A protein surface crowded with lysine and arginine poses an awkward chemical problem. Those long, flexible side chains are well solvated, and a binder has to make up for the water it displaces while also fitting the greasy residues scattered among them. A largely helical site on the sensor of an ECF-type sigma factor from Bacteroidota presented this mixture to a 68-residue minibinder.

Target sequence, possibly one domain of the protein: MRKIFTILCLSFYLVAQTANAQQQDTKFESLRVAFITDYVQLTPEESQKFWPVYNQYRAELKSLRKQYMASDRDDEDPGFADRKIEYAQKKLDIQKKYRPQLEQVIGAKKYSLLLSAEDKFKQELLRNIQERKK

Starting binder: EDEIEDDLIDIILKAMKAKSMKEIKKAKKEFLKAYEESDAKDDEEYDDLYDIFFDIFEMLENKILSEQ

Every structure and outcome here came from computer prediction, with nothing measured at the bench. In each round, a script made substitutions in the template, meaning the best design so far. The starting binder could not be placed on the target with confidence.

## Round 1: L13→Y

Once L13→Y was made, the binder was predicted to grip the target more tightly than the starting design did. A defined pose emerged, with the new tyrosine in helix 1 lying against the target's I129, Q130 and K133. Its broad ring probably covered this partly greasy, partly polar patch better than leucine could. This became the template.

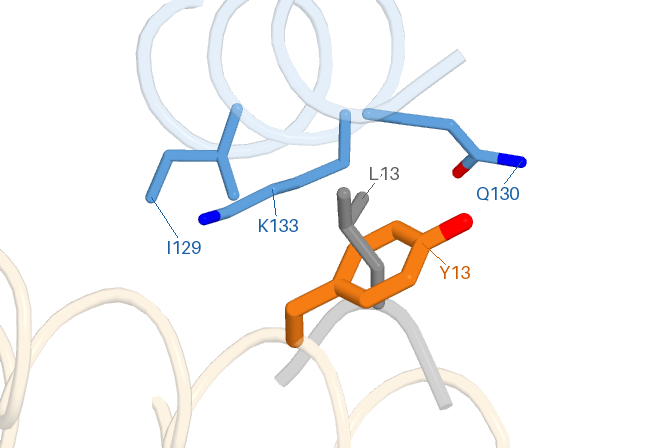
L13→Y, with the old side chain in gray, the new one in orange and the target's I129, Q130 and K133 in blue. Here and below, any dashes link polar atoms that lie close in one sampled model; the discussion ignores those that don't recur across predictions.

## Round 2: I12→N + E36→Q

The I12→N + E36→Q variant was predicted to bind worse. In the template, I12 of helix 1 grazed the target's L126 and I129, while E36 of helix 2 formed a salt bridge with its R73. With both a hydrophobic side chain and a charge removed, the pose became uncertain. Either loss could have been responsible, and the pair was dropped.

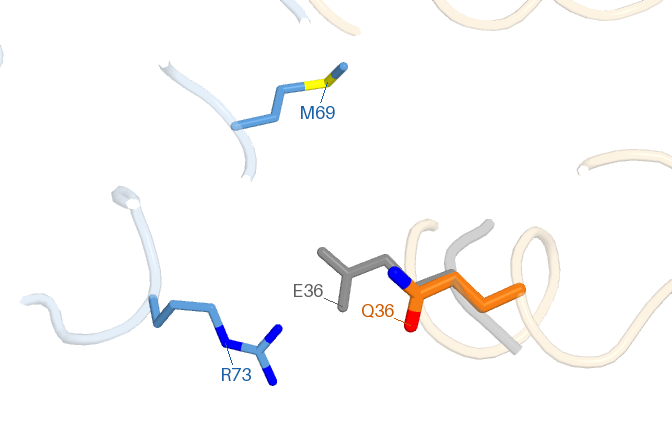
E36→Q beside the target's M69 and R73.

## Round 3: E44→P

Following E44→P, the modelled complex was about equally stable. Neither glutamate nor proline at this helix 3 position made steady contact with the target. Proline often disrupts helices, but is easier to accommodate near their beginnings, which may have applied here. The template kept E44.

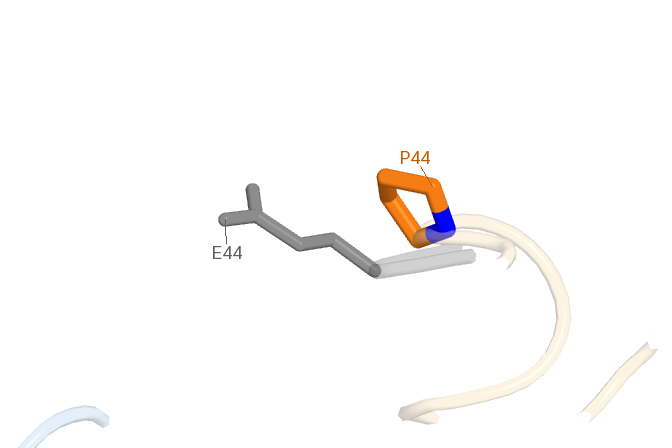
E44→P, with no target residue near enough to be drawn.

## Round 4: K28→R

By the model's reckoning, K28→R gave about as good a binder as the template. The helix 2 lysine had only brushed the target's D72. Arginine formed a salt bridge with the target's D75, but also approached its positive K84, and the binder's L32 lost contact with the target's R73. These effects may have cancelled, and lysine stayed.

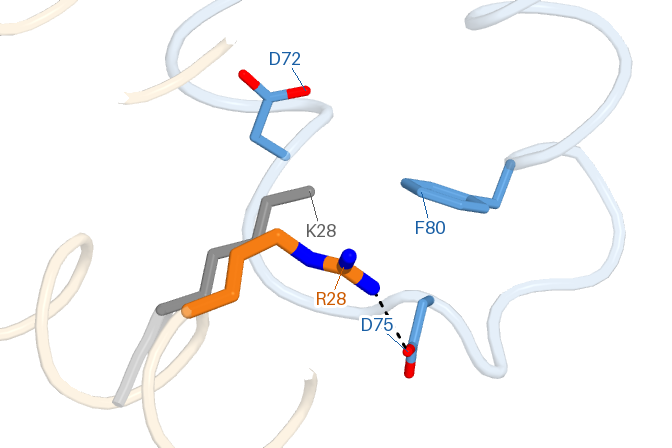
K28→R near the target's D72, D75 and F80.

## Round 5: L32→S

With L32→S in place, the predicted grip was about as tight as the template's. Leucine in helix 2 had rested against the target's R73, whereas the small serine found no steady partner. The binder's E36 also lost its salt bridge to that arginine, suggesting that neither contact mattered much at this stage. Serine was not adopted.

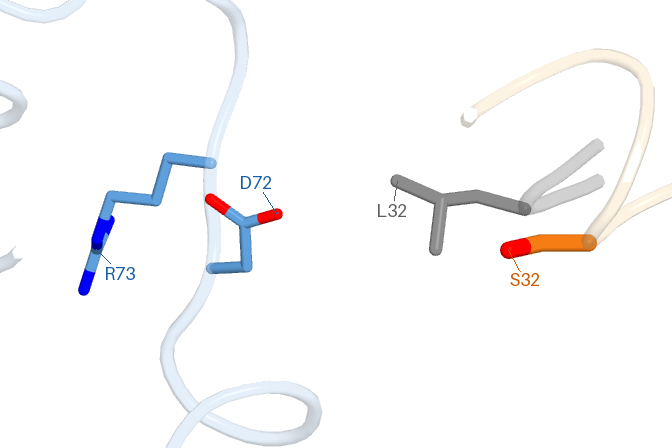
L32→S beside the target's D72 and R73.

## Round 6: K25→R + L49→M

The K25→R + L49→M variant was expected to bind better. Both positions kept their partners: residue 25 in helix 2 lay against the target's D75, and residue 49 in helix 3 against its F28. Elsewhere, the binder's I12 settled onto the target's I129, and its M59 onto L126. A slightly different seating may explain the gain, though neither substitution could be credited alone. Both entered the template.

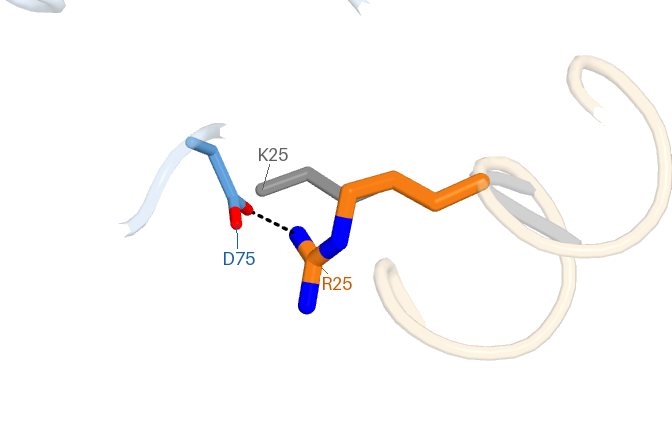
K25→R beside the target's D75, with the old binder superimposed on the new pose.

## Round 7: E44→P

After E44→P was made on this newer template, the computed stability of the complex stayed about the same. The glutamate had been grazing the target's T26, while proline had no lasting contact. The binder's I12 also slipped off the target's I129 without evident cost. Position 44 again looked peripheral, and the template was unchanged.

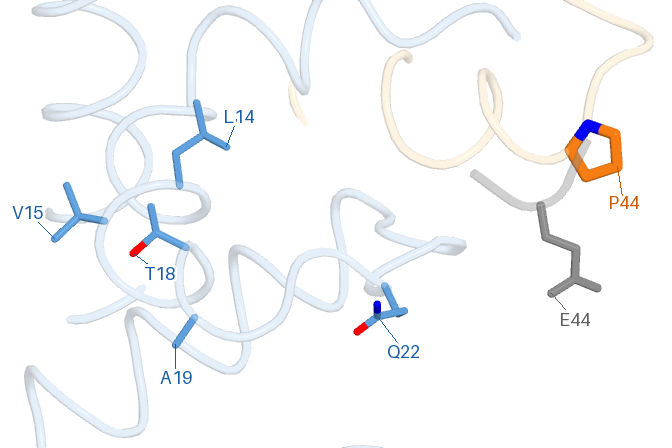
E44→P with the target's L14, V15, T18, A19 and Q22.

## Round 8: L32→F

The model rated the L32→F variant about level with the template as a binder. Leucine by now lay against the target's M69, and phenylalanine did the same, while the binder's Y13 lost contact with the target's I129. Since both shrinking and enlarging residue 32 had made little difference, it seemed a tolerant position. Leucine remained.

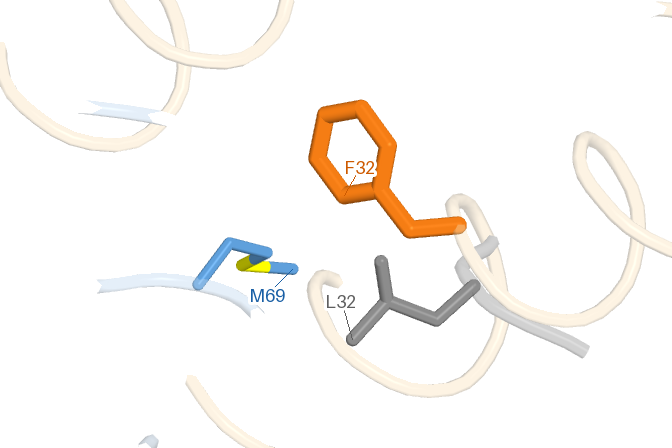
L32→F beside the target's M69.

## Round 9: Y13→Q

Once Y13→Q was made, the binder was expected to hold the target more loosely. Tyrosine had covered the target's I129, Q130 and K133, but glutamine merely skimmed I129 and R132. The binder's I9, E45 and D47 also lost contacts, although L32 and I52 gained some. Tyrosine had now outdone both leucine and glutamine, suggesting that the broad aromatic face mattered, and it was retained.

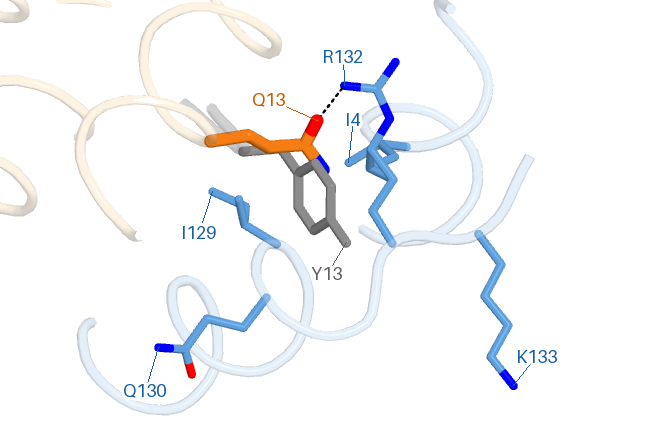
Y13→Q with target residues including I129, Q130, R132 and K133.

## Round 10: I52→L

For the I52→L variant, the prediction was better binding. Isoleucine in helix 3 had touched the target's F28, while leucine reached F121 and L125 as well. The two are isomers, but leucine branches farther from the backbone, which probably let it fit deeper into this hydrophobic cluster. The binder's Y35 also replaced its Y50 against the target's M69. L52 was carried forward.

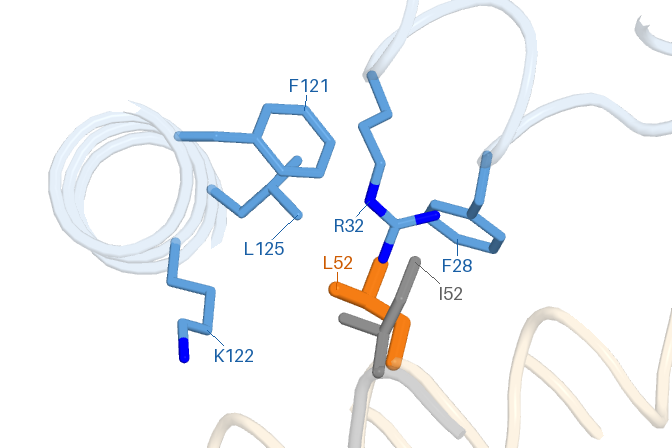
I52→L among the target's F28, R32, F121, K122 and L125.

## Round 11: E5→R + E45→L

Following E5→R + E45→L, the complex was predicted to be far less stable. E5 in helix 1 had formed a salt bridge with the target's K27, and arginine found no steady partner. E45 in helix 3 had nestled against the target's T26 and K27, hydrogen bonding to the latter's backbone. Leucine, whose side chain cannot make that bond, lay against the target's Q24 and D25 instead.

The binder's D48 also lost its hydrogen bond to the target's T26, and M16 and Y35 lost packing contacts. Disrupting the polar network around that threonine and lysine was a plausible cause, though the substitutions' separate shares were unknown. Both were discarded.

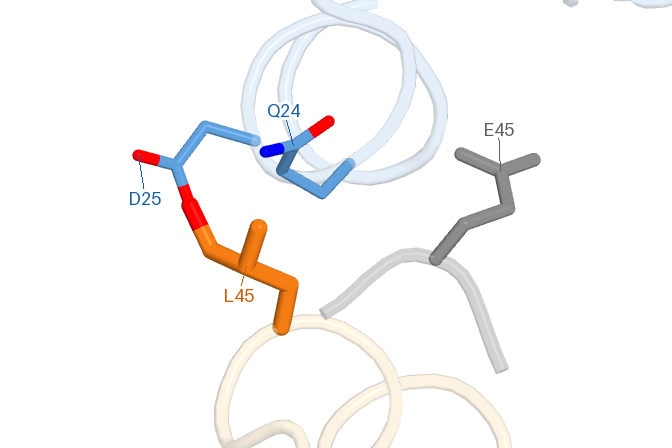
E45→L near the target's Q24 and D25, with the old binder superimposed on the new pose.

## Round 12: D6→E

By the model's estimate, the D6→E variant bound about as well as the template. Either acid at this helix 1 position formed a salt bridge with the target's R132. The flexible arginine could presumably accommodate both lengths, and D6 stayed.

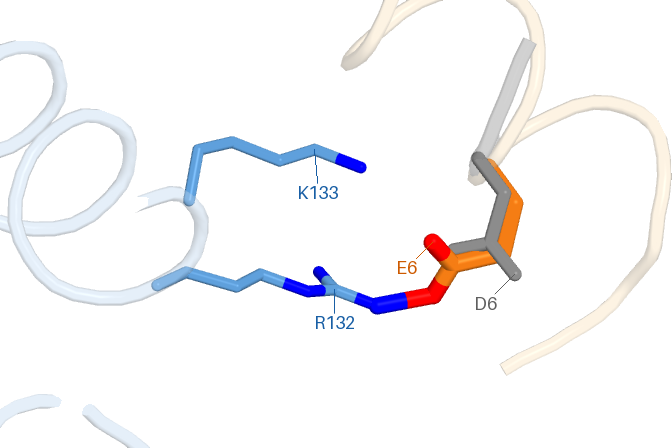
D6→E beside the target's R132 and K133.

## Round 13: E36→W + F53→Y

With E36→W + F53→Y, the modelled grip became far looser. Tryptophan gave up the glutamate's salt bridge with the target's R73 and leaned on M69. In helix 3, F53 had touched the target's F28, but tyrosine made no steady contact, perhaps because its hydroxyl suited that greasy setting poorly. The binder's E58 also lost its hold on the target's Y87 and K91. The damage could not be assigned to either substitution, and neither was kept.

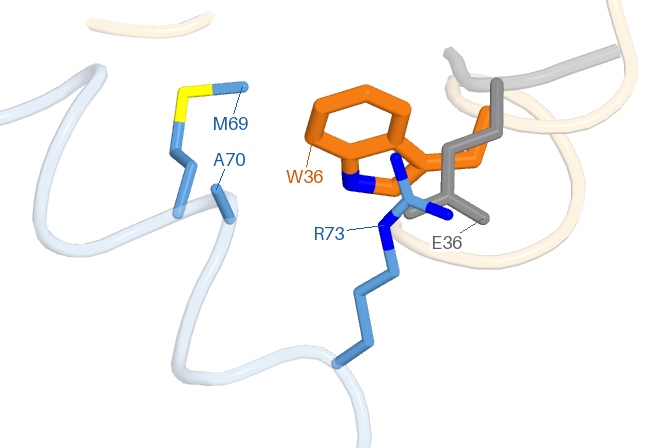
E36→W near the target's M69, A70 and R73.

## Round 14: D55→E

The D55→E variant was computed to bind better. Aspartate in helix 3 had simply rested against the target's K122. Glutamate, longer by a methylene group, formed salt bridges with the target's R32, R58, R65 and K122. The extra reach apparently placed its charge within this basic cluster, outweighing the nearness of the target's acidic E118. The binder's R25 also bonded to the target's D72, and its F54 met Y68. E55 joined the template.

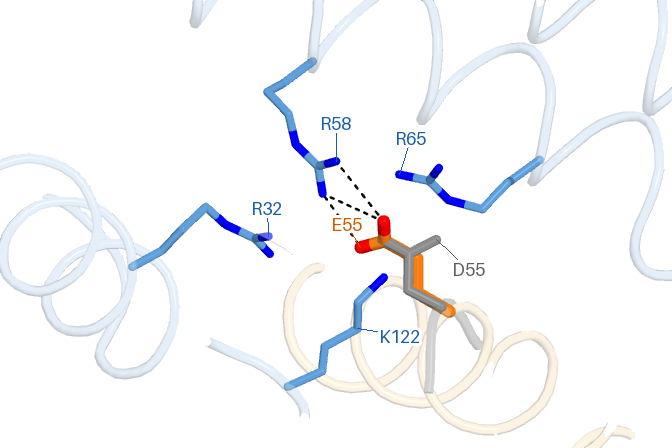
D55→E among the target's R32, R58, R65 and K122.

## Round 15: M16→Q + Y35→W

After M16→Q + Y35→W, the predicted complex was much less stable. M16 in helix 1 had lain across the target's L126, I129 and Q130, whereas glutamine only brushed L126 and Q130. Y35 in helix 2 had touched the target's M69, but the bulkier tryptophan found no steady contact. The binder's R25 also lost its bonds to the target's D72. Both positions had surrendered packing, so either might have been costly, and the pair was rejected.

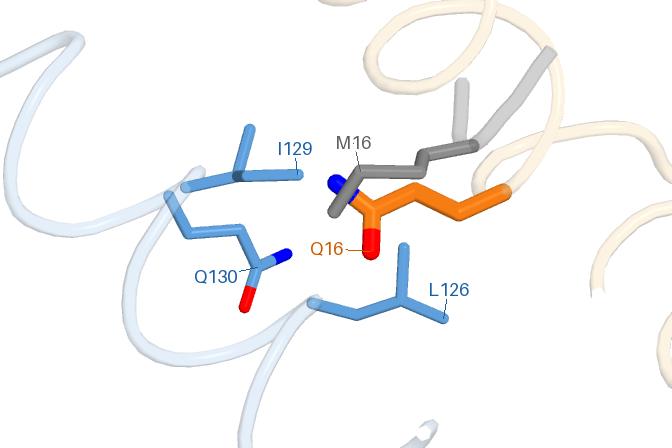
M16→Q, from the double variant, beside the target's L126, I129 and Q130.

## Round 16: L32→I + I56→G

The model judged the L32→I + I56→G variant a far weaker binder, and could no longer place it reliably. In the template, L32 touched the target's M69 and R73, while I56 in helix 3 lay against its K122 and L126. Glycine removes a side chain entirely and tends to destabilize helices. Given the earlier tolerance at position 32, it was the likelier cause, but it was never tested alone. The template stood.

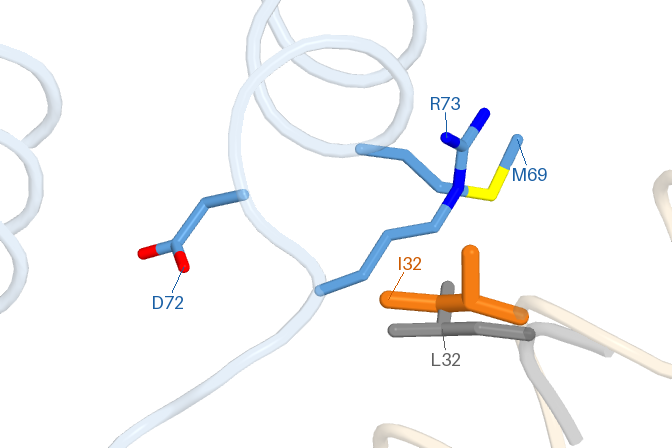
L32→I near the target's M69, D72 and R73.

## Round 17: M16→Q

Once M16→Q was made by itself, the predicted grip was looser than the template's. Glutamine still lay against the target's L126 and Q130 but missed I129, and the binder's F54 lost contact with the target's Y68. A polar amide probably suited the leucine and isoleucine less well than methionine did. The decline was smaller than in round 15, suggesting that Y35→W had added harm there. Methionine stayed.

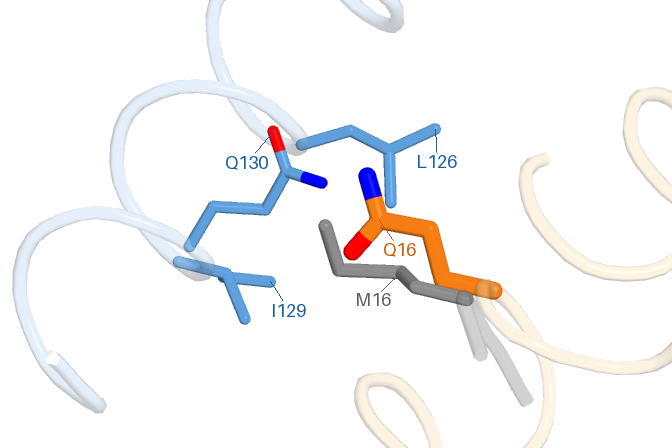
M16→Q, as a single substitution, beside the target's L126, I129 and Q130.

## What the target wanted

The best design overall came from round 14 and carried L13→Y + K25→R + L49→M + I52→L + D55→E. It had a confidently modelled interface and was predicted to bind far better than the starting design.

Final binder: EDEIEDDLIDIIYKAMKAKSMKEIRKAKKEFLKAYEESDAKDDEEYDDMYDLFFEIFEMLENKILSEQ

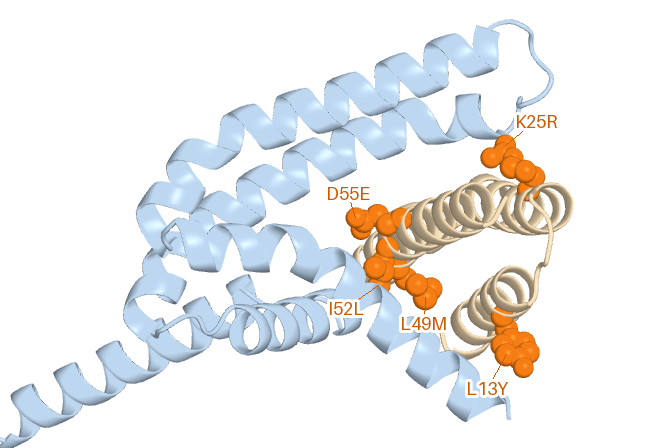
The final complex, with the target in pale blue, the binder in pale orange and side chains that differ from the start as orange spheres.

The predictions favored well-fitted nonpolar contacts alongside acids long enough to reach their partners. Single substitutions gave the clearest evidence: an aromatic Y13 and a hydrophobic M16 over the target's I129 patch, L52 in its F28, F121 and L125 cluster, and E55 among its R32, R58, R65 and K122.

Paired substitutions gave less certain support for acids at binder positions 5 and 45 near the target's K27, a basic R25 facing its D72 and D75, M49 against its F28, Y35 against its M69, and a hydrophobic I56 against its K122 and L126. The binder's F54 and E58 also lay against the target, though neither was varied. Binder positions 6, 28, 32 and 44 tolerated the single substitutions tried.

The predictions argued against glutamine at binder positions 13 and 16 and, more tentatively, against glycine at 56, extra bulk at 35 or 53, and removing the acids at 5, 36 and 45. Some of the most useful changes were chemically modest, keeping a side chain's character while altering its branching or reach.